Student: Which surface of the target does this nanobody cover? The target is 4-hydroxybenzoyl-CoA thioesterase from Pseudomonadota.

Target sequence: MSHFAMQQKVLFQHCDPAGIVFYPRYFEMINAVVEQWFEESLNESFAAIIVAGDGVPTRRIDTDFPRPSRLGETLTFTLDVARLGRSSLDLRIAATCGGEARLNAELTLVRIARADGRPKPWPDAIVDVIESLPASPLGSSLSSSFNKEPSHGKG

Starting nanobody: QVQLVESGGGSVQAGGSLRLSCAASGRTSGIRATAWFRQAPGKERENVAVIYRRSGRTYYAESVKGRFTISRDNAKNTVYLQMNSLKPEDTAVYYCAAIDGEFVRDVREENFDYWGQGTQVTVSS

A model of the two together, with the target as the first chain:
Amino acid sequence: MSHFAMQQKVLFQHCDPAGIVFYPRYFEMINAVVEQWFEESLNESFAAIIVAGDGVPTRRIDTDFPRPSRLGETLTFTLDVARLGRSSLDLRIAATCGGEARLNAELTLVRIARADGRPKPWPDAIVDVIESLPASPLGSSLSSSFNKEPSHGKG
Amino acid sequence: QVQLVESGGGSVQAGGSLRLSCAASGRTSGIRATAWFRQAPGKERENVAVIYRRSGRTYYAESVKGRFTISRDNAKNTVYLQMNSLKPEDTAVYYCAAIDGEFVRDVREENFDYWGQGTQVTVSS
Repeated sequence: MSHFAMQQKVLFQHCDPAGIVFYPRYFEMINAVVEQWFEESLNESFAAIIVAGDGVPTRRIDTDFPRPSRLGETLTFTLDVARLGRSSLDLRIAATCGGEARLNAELTLVRIARADGRPKPWPDAIVDVIESLPASPLGSSLSSSFNKEPSHGKG
Repeated sequence: QVQLVESGGGSVQAGGSLRLSCAASGRTSGIRATAWFRQAPGKERENVAVIYRRSGRTYYAESVKGRFTISRDNAKNTVYLQMNSLKPEDTAVYYCAAIDGEFVRDVREENFDYWGQGTQVTVSS
């Protein structure tokens, strides 16, 4: 079902003194998932993006933490693509441990030129990969935070 | 800015076939996906099939898989739904719809920008 997955072990560096993941550390783990996905699935590493003079800042992230994660647990992160705009990309990321939900995140990335910070289009190679993904089946009811917005070019 | 016109609806006996057409006009170059939805009396409108313009990938509802085929003719800006082995349960108003400007994996109806007026399909036993 998910397009991409990777595992990350909860290490001491992720935790508060009680051995529970301190929430900002999840964002580092989320970023690692996104970075690995770009390299492995989109064939454009963050390093290549930087050399090209571009960036992919996160414009928005909305995160829910259903249950705590503990030192020594292995979290399975999944990444799925919700929508692709001309310069934007909406992703869903979830983390589970033994099938139990630990994190649900929805984030929007924007491709920019670093020289002026202005949005620029995704390269055709990335568009080709993403648009070849299968349609999400009916019943993907949790996409409300990614409601389609009017496009700049509609009029 | 985009208009969608369905045709090919009608009445047919169970086991028969019909082919629906959805002709698009206006500024069609931005269309990213075209779908067929249907609404039976007393039911909510449901997605039946989708075709993505760039990749040509298709999606089918489980209830029509193997019986319906969505296809396209980009030169004519037309999308087709070939409906074979029709059943009385397929009786509905069929709507053509299109997503413009963005690729959207979630094919629920609220993500479709343009809609046709619908064409009636009636399958008698």

Tutor: It covers a strand, the end of a helix and the loop that follows. All structures and binding outcomes here come from computation, not measurement.

Student: What does Arg32→Leu do in the binder's CDR1?

Tutor: It scores below the starting design, our baseline. Arg32 forms a salt bridge with Glu131 on the target's helix. Leucine cannot pair charges, a plausible cause, though the mutant has no reliable pose.

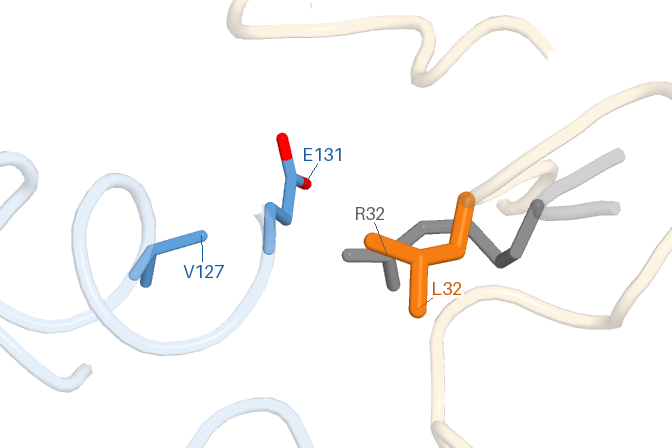
Arg32→Leu near target Val127 and Glu131, with the old side chain gray, the new one orange and target residues blue. The close-ups each come from a single predicted structure, whose polar contacts are dashed; only those that persist from model to model count as bonds in the text.

Student: And Arg54→Asp, in CDR2?

Tutor: That is predicted to be harmful. Arg54 rests against target Val127 and Glu131 and pairs with Asp128. The new placement is uncertain, but this acidic patch probably repels aspartate.

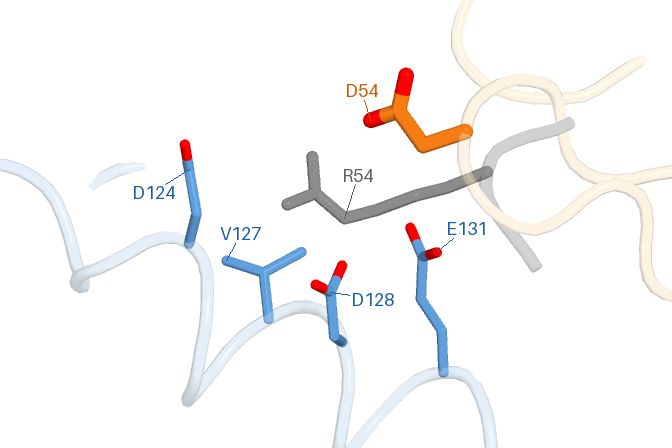
Arg54→Asp with target Asp124, Val127, Asp128 and Glu131.

Student: What about Arg32→His?

Tutor: It scores below the baseline, with no dependable pose. Histidine is shorter than arginine and mostly neutral, so like leucine it probably cannot replace the salt bridge to target Glu131.

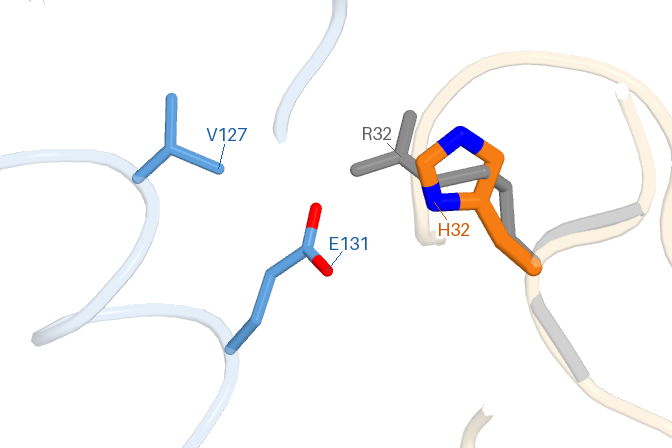
Arg32→His laid onto the earlier pose, beside target Val127 and Glu131.

Student: How does Asp100→Thr + Phe103→Tyr + Arg105→Tyr fare in CDR3?

Tutor: The combination is predicted to be harmful. In the baseline, Asp100's backbone hydrogen-bonds to target Lys148, Phe103 lies against target Leu84, Ile130 and Glu131, and Arg105 pairs with target Asp80. The mutant cannot be placed confidently, and no single edit can be blamed.

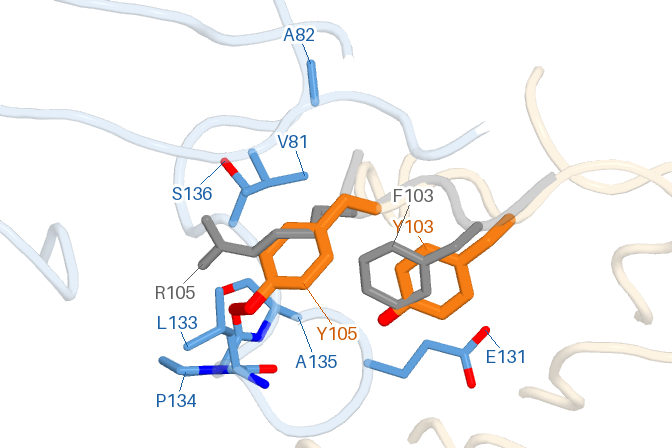
Arg105→Tyr and Phe103→Tyr with target residues including Val81, Glu131 and Leu133.

Student: And Val104→Tyr, in the same loop?

Tutor: It scores far above the baseline and replaces it. Valine only grazes target Ala82, Arg83 and Lys148, whereas tyrosine settles against Arg83. An aromatic ring suits arginine's flat, charged end, which may explain the gain. The pose also shifts: binder Arg105 and Asp106 gain hydrogen bonds to the backbones of target Met1 and Ser136, respectively, while binder Asp100 and Asp113 lose bonds to Lys148.

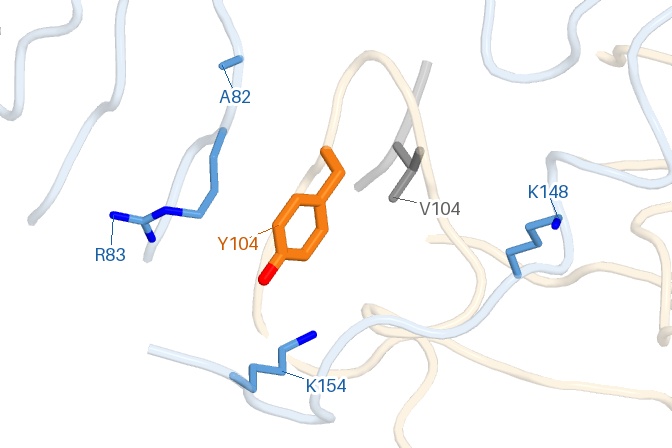
Val104→Tyr with target Ala82, Arg83, Lys148 and Lys154.

Student: What happens with Tyr52→Ile, in CDR2?

Tutor: This mutant scores far below the baseline. Tyr52 leans on Ala135 in the target's loop. Shorter, branched isoleucine may not reach it, though there is no trustworthy pose to check.

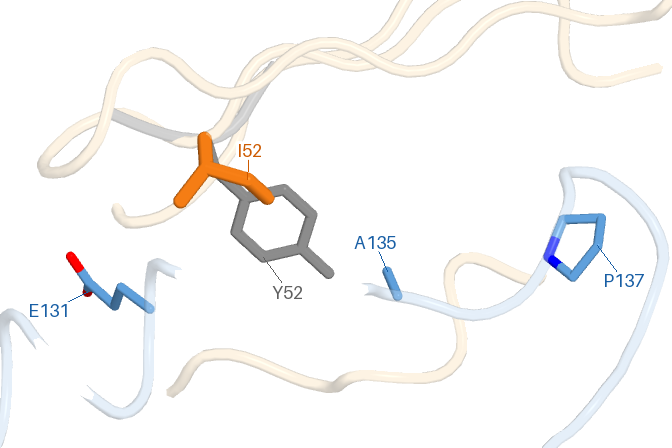
Tyr52→Ile with target Glu131, Ala135 and Pro137.

Student: What about Arg105→Gly?

Tutor: It is predicted to be very harmful. Arg105 pairs with target Asp80, touches Val81 and Ala135, and bonds backbone to backbone with Ala82. The mutant's placement is unresolved, but losing the side chain probably leaves a gap and loosens CDR3.

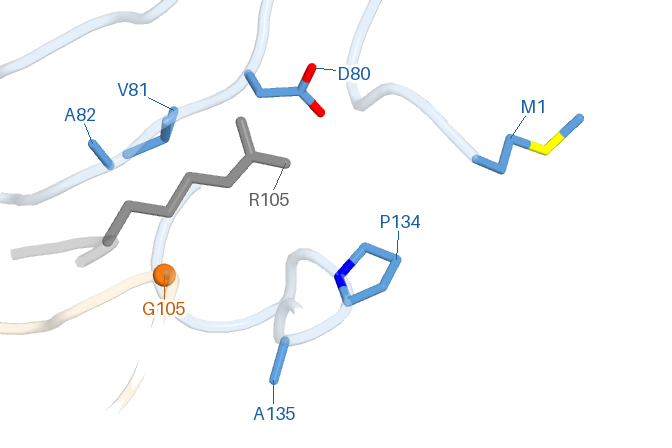
Arg105→Gly with target residues including Asp80, Val81, Ala82 and Ala135.

Student: And Arg105→Leu?

Tutor: It scores below the baseline, so arginine stays. Leucine fits against target His3, Val81, Leu133 and Ala135, with backbone bonds to Ala82 and Ser136. That packing may not repay the lost salt bridge to Asp80 and hydrogen bonds to Met1 and Pro134. Binder Phe103 also loses touch with target Ile130.

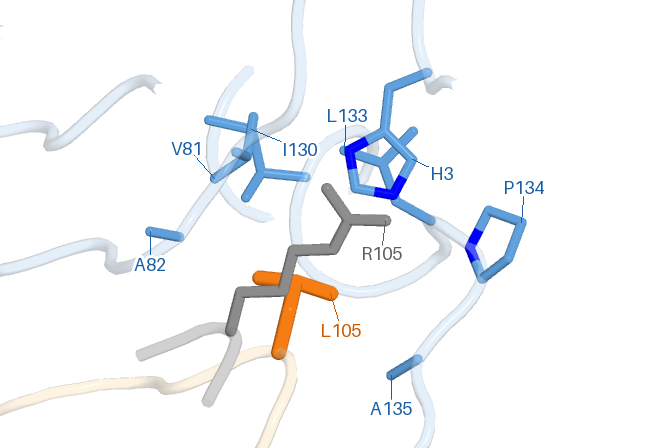
Arg105→Leu with target residues including His3, Val81, Leu133 and Ala135.

Student: How about Glu102→Asp + Phe103→Leu + Arg105→Leu?

Tutor: Together they are predicted to be helpful, giving a new baseline. Asp102 keeps the salt bridge to target Arg83 and adds contact with Gly85. Leu103 retains the backbone bond to target Leu84, and Leu105 nestles against target Val81, Leu133 and Ala135. The pose shifts, and binder Asp106 gains a backbone bond with target Ala82. Smaller side chains may seat CDR3 better along the strand, but the credit belongs to the set.

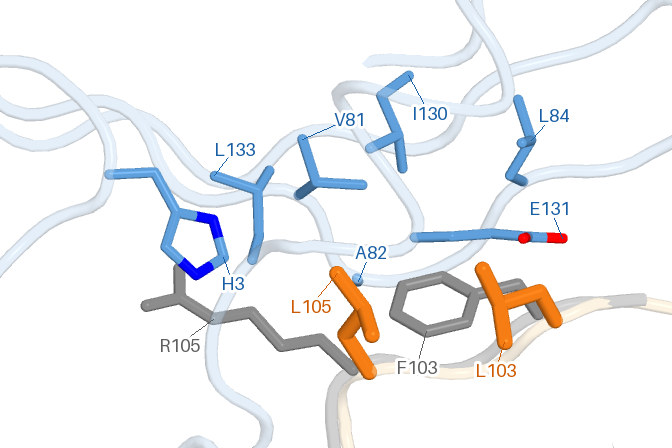
Arg105→Leu and Phe103→Leu with target residues including Val81, Leu84 and Leu133.

Student: What does Tyr104→Glu + Leu105→Met + Val107→Ser do?

Tutor: It scores far below the baseline and has no convincing pose. It replaces the ring on target Arg83, the leucine on target Val81 and Leu133, and the valine on target Ser136 and Pro137. Lost packing is a reasonable guess, but the effects cannot be separated.

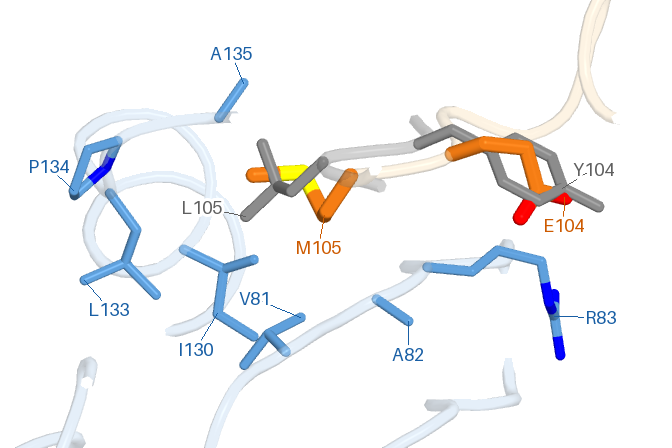
Leu105→Met and Tyr104→Glu laid onto the earlier pose, near target Val81, Arg83 and Leu133.

Student: And Asp102→Glu + Leu105→Arg + Asp106→Trp?

Tutor: This set is predicted to be very harmful. It reverses two accepted edits and removes Asp106's salt bridge to target Arg92. Bulky tryptophan might also crowd target Ala82 and Leu138, though without a reliable pose the cause remains open.

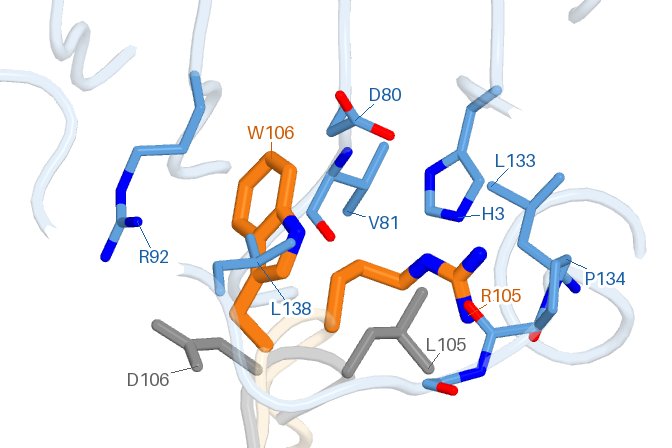
Leu105→Arg and Asp106→Trp laid onto the earlier pose, near target Val81, Arg92 and Leu138.

Student: What about Arg54→Lys, back in CDR2?

Tutor: It scores above the baseline and is carried forward. Arg54 by now pairs with target Glu131, while lysine makes no lasting contact, so the contacts do not explain the gain. Unlike aspartate, lysine does preserve the positive charge.

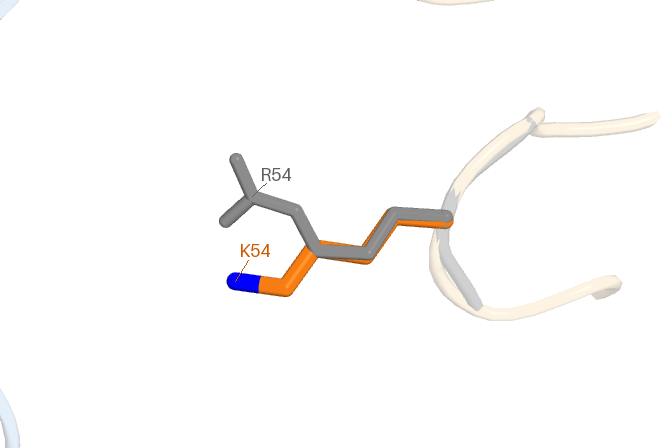
Arg54→Lys with the old binder laid onto the new pose and no target residue close enough to draw.

Student: And Leu105→Arg alone?

Tutor: That scores far below the baseline. Leu105 sits among nonpolar target Val81, Leu133 and Ala135, and the arginine mutant cannot be placed with confidence. The earlier preference is reversed, perhaps because the shifted loop, with Asp102 and Leu103, no longer accommodates a long, charged side chain.

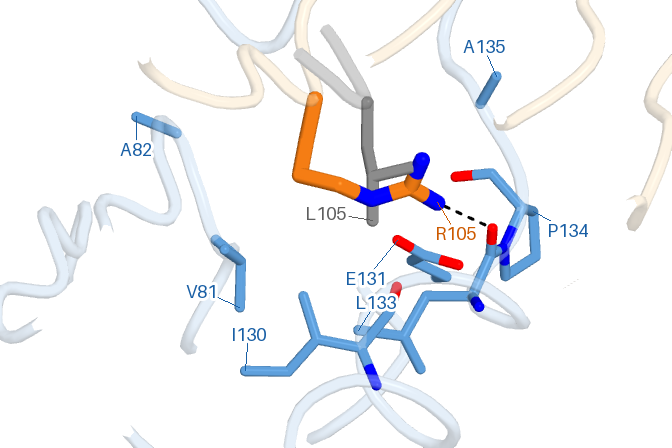
Leu105→Arg with target residues including Val81, Ile130, Leu133 and Ala135.

Student: How does Tyr52→Arg + Arg57→Thr + Arg108→Thr fare?

Tutor: It is predicted to be helpful and becomes the baseline. Position 52 trades contact with target Ala135 for hydrogen bonds to the backbone of Glu131 and Leu133. Position 57 moves its hydrogen bond from the backbone of target Ser132 to that of Glu131, where binder Ser55 joins it. In CDR3, Thr108 gives up arginine's bonds to target Leu138 and Asn147. A helix end exposes carbonyls, so the CDR2 donors may outweigh that loss, although no edit is isolated.

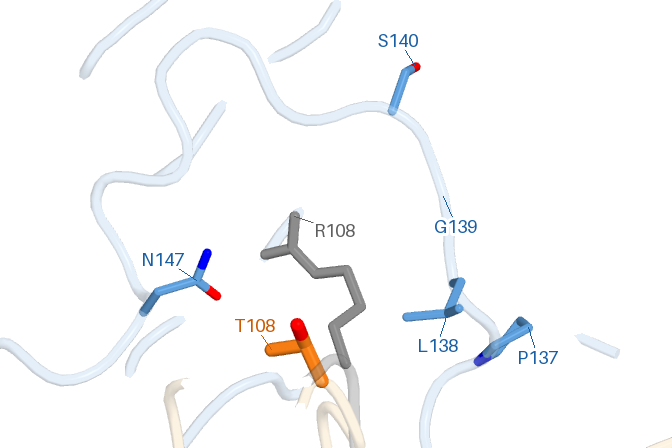
Arg108→Thr with target residues including Pro137, Leu138 and Asn147.

Student: And Arg52→Lys + Val107→Asp + Asp113→Ser?

Tutor: The mutant scores far below the baseline, and its pose is uncertain. Lysine may not span the backbones of target Glu131 and Leu133 as arginine does. In CDR3, Asp107 puts a charge where valine touches target Ala135, and Ser113 cannot form the salt bridge to target Lys148. Any of these could matter.

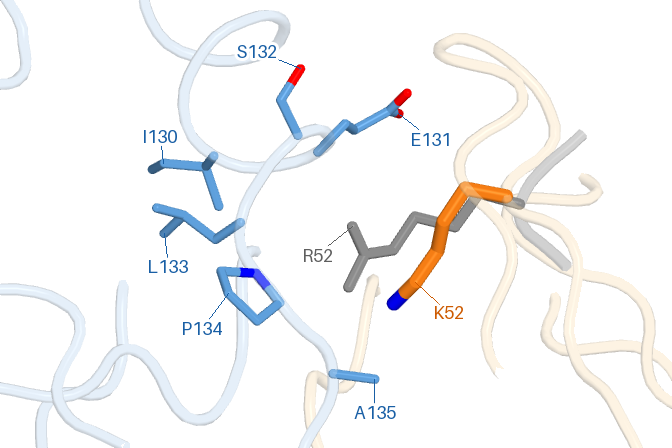
Arg52→Lys with target residues including Glu131, Ser132 and Leu133.

Student: Which design is best overall?

Tutor: The one carrying Tyr52→Arg + Arg54→Lys + Arg57→Thr + Glu102→Asp + Phe103→Leu + Val104→Tyr + Arg105→Leu + Arg108→Thr. It scores far above the start, with a confidently predicted interface.

Final nanobody: QVQLVESGGGSVQAGGSLRLSCAASGRTSGIRATAWFRQAPGKERENVAVIRRKSGTTYYAESVKGRFTISRDNAKNTVYLQMNSLKPEDTAVYYCAAIDGDLYLDVTEENFDYWGQGTQVTVSS

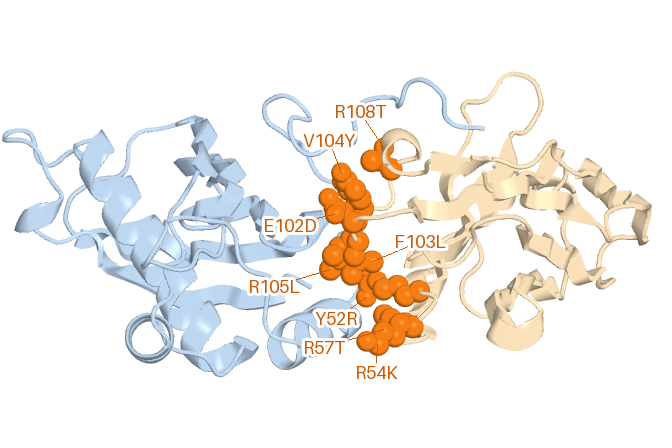
The final complex, with the target pale blue, the binder pale orange and side chains that differ from the start as orange spheres.

Student: So what does this target want from a binder?

Tutor: The predictions favor a CDR3 that bonds backbone to backbone with the target's strand at Ala82 and Leu84. Binder Tyr104, against target Arg83, is the clearest single gain. Around it, they favor acidic residues at 102 and 106 facing target Arg83 and Arg92, nonpolar Val107, and leucine at 105 when Asp102 and Leu103 accompany it.

At the helix, they favor binder Arg32 paired with target Glu131, and hydrogen-bond donors at 52, 55 and 57 facing the target's backbone. They argue against removing the charge at 32, or placing aspartate at 54, isoleucine at 52 or glycine at 105. Position 105 also shows that a side chain's predicted value can change with its neighbors.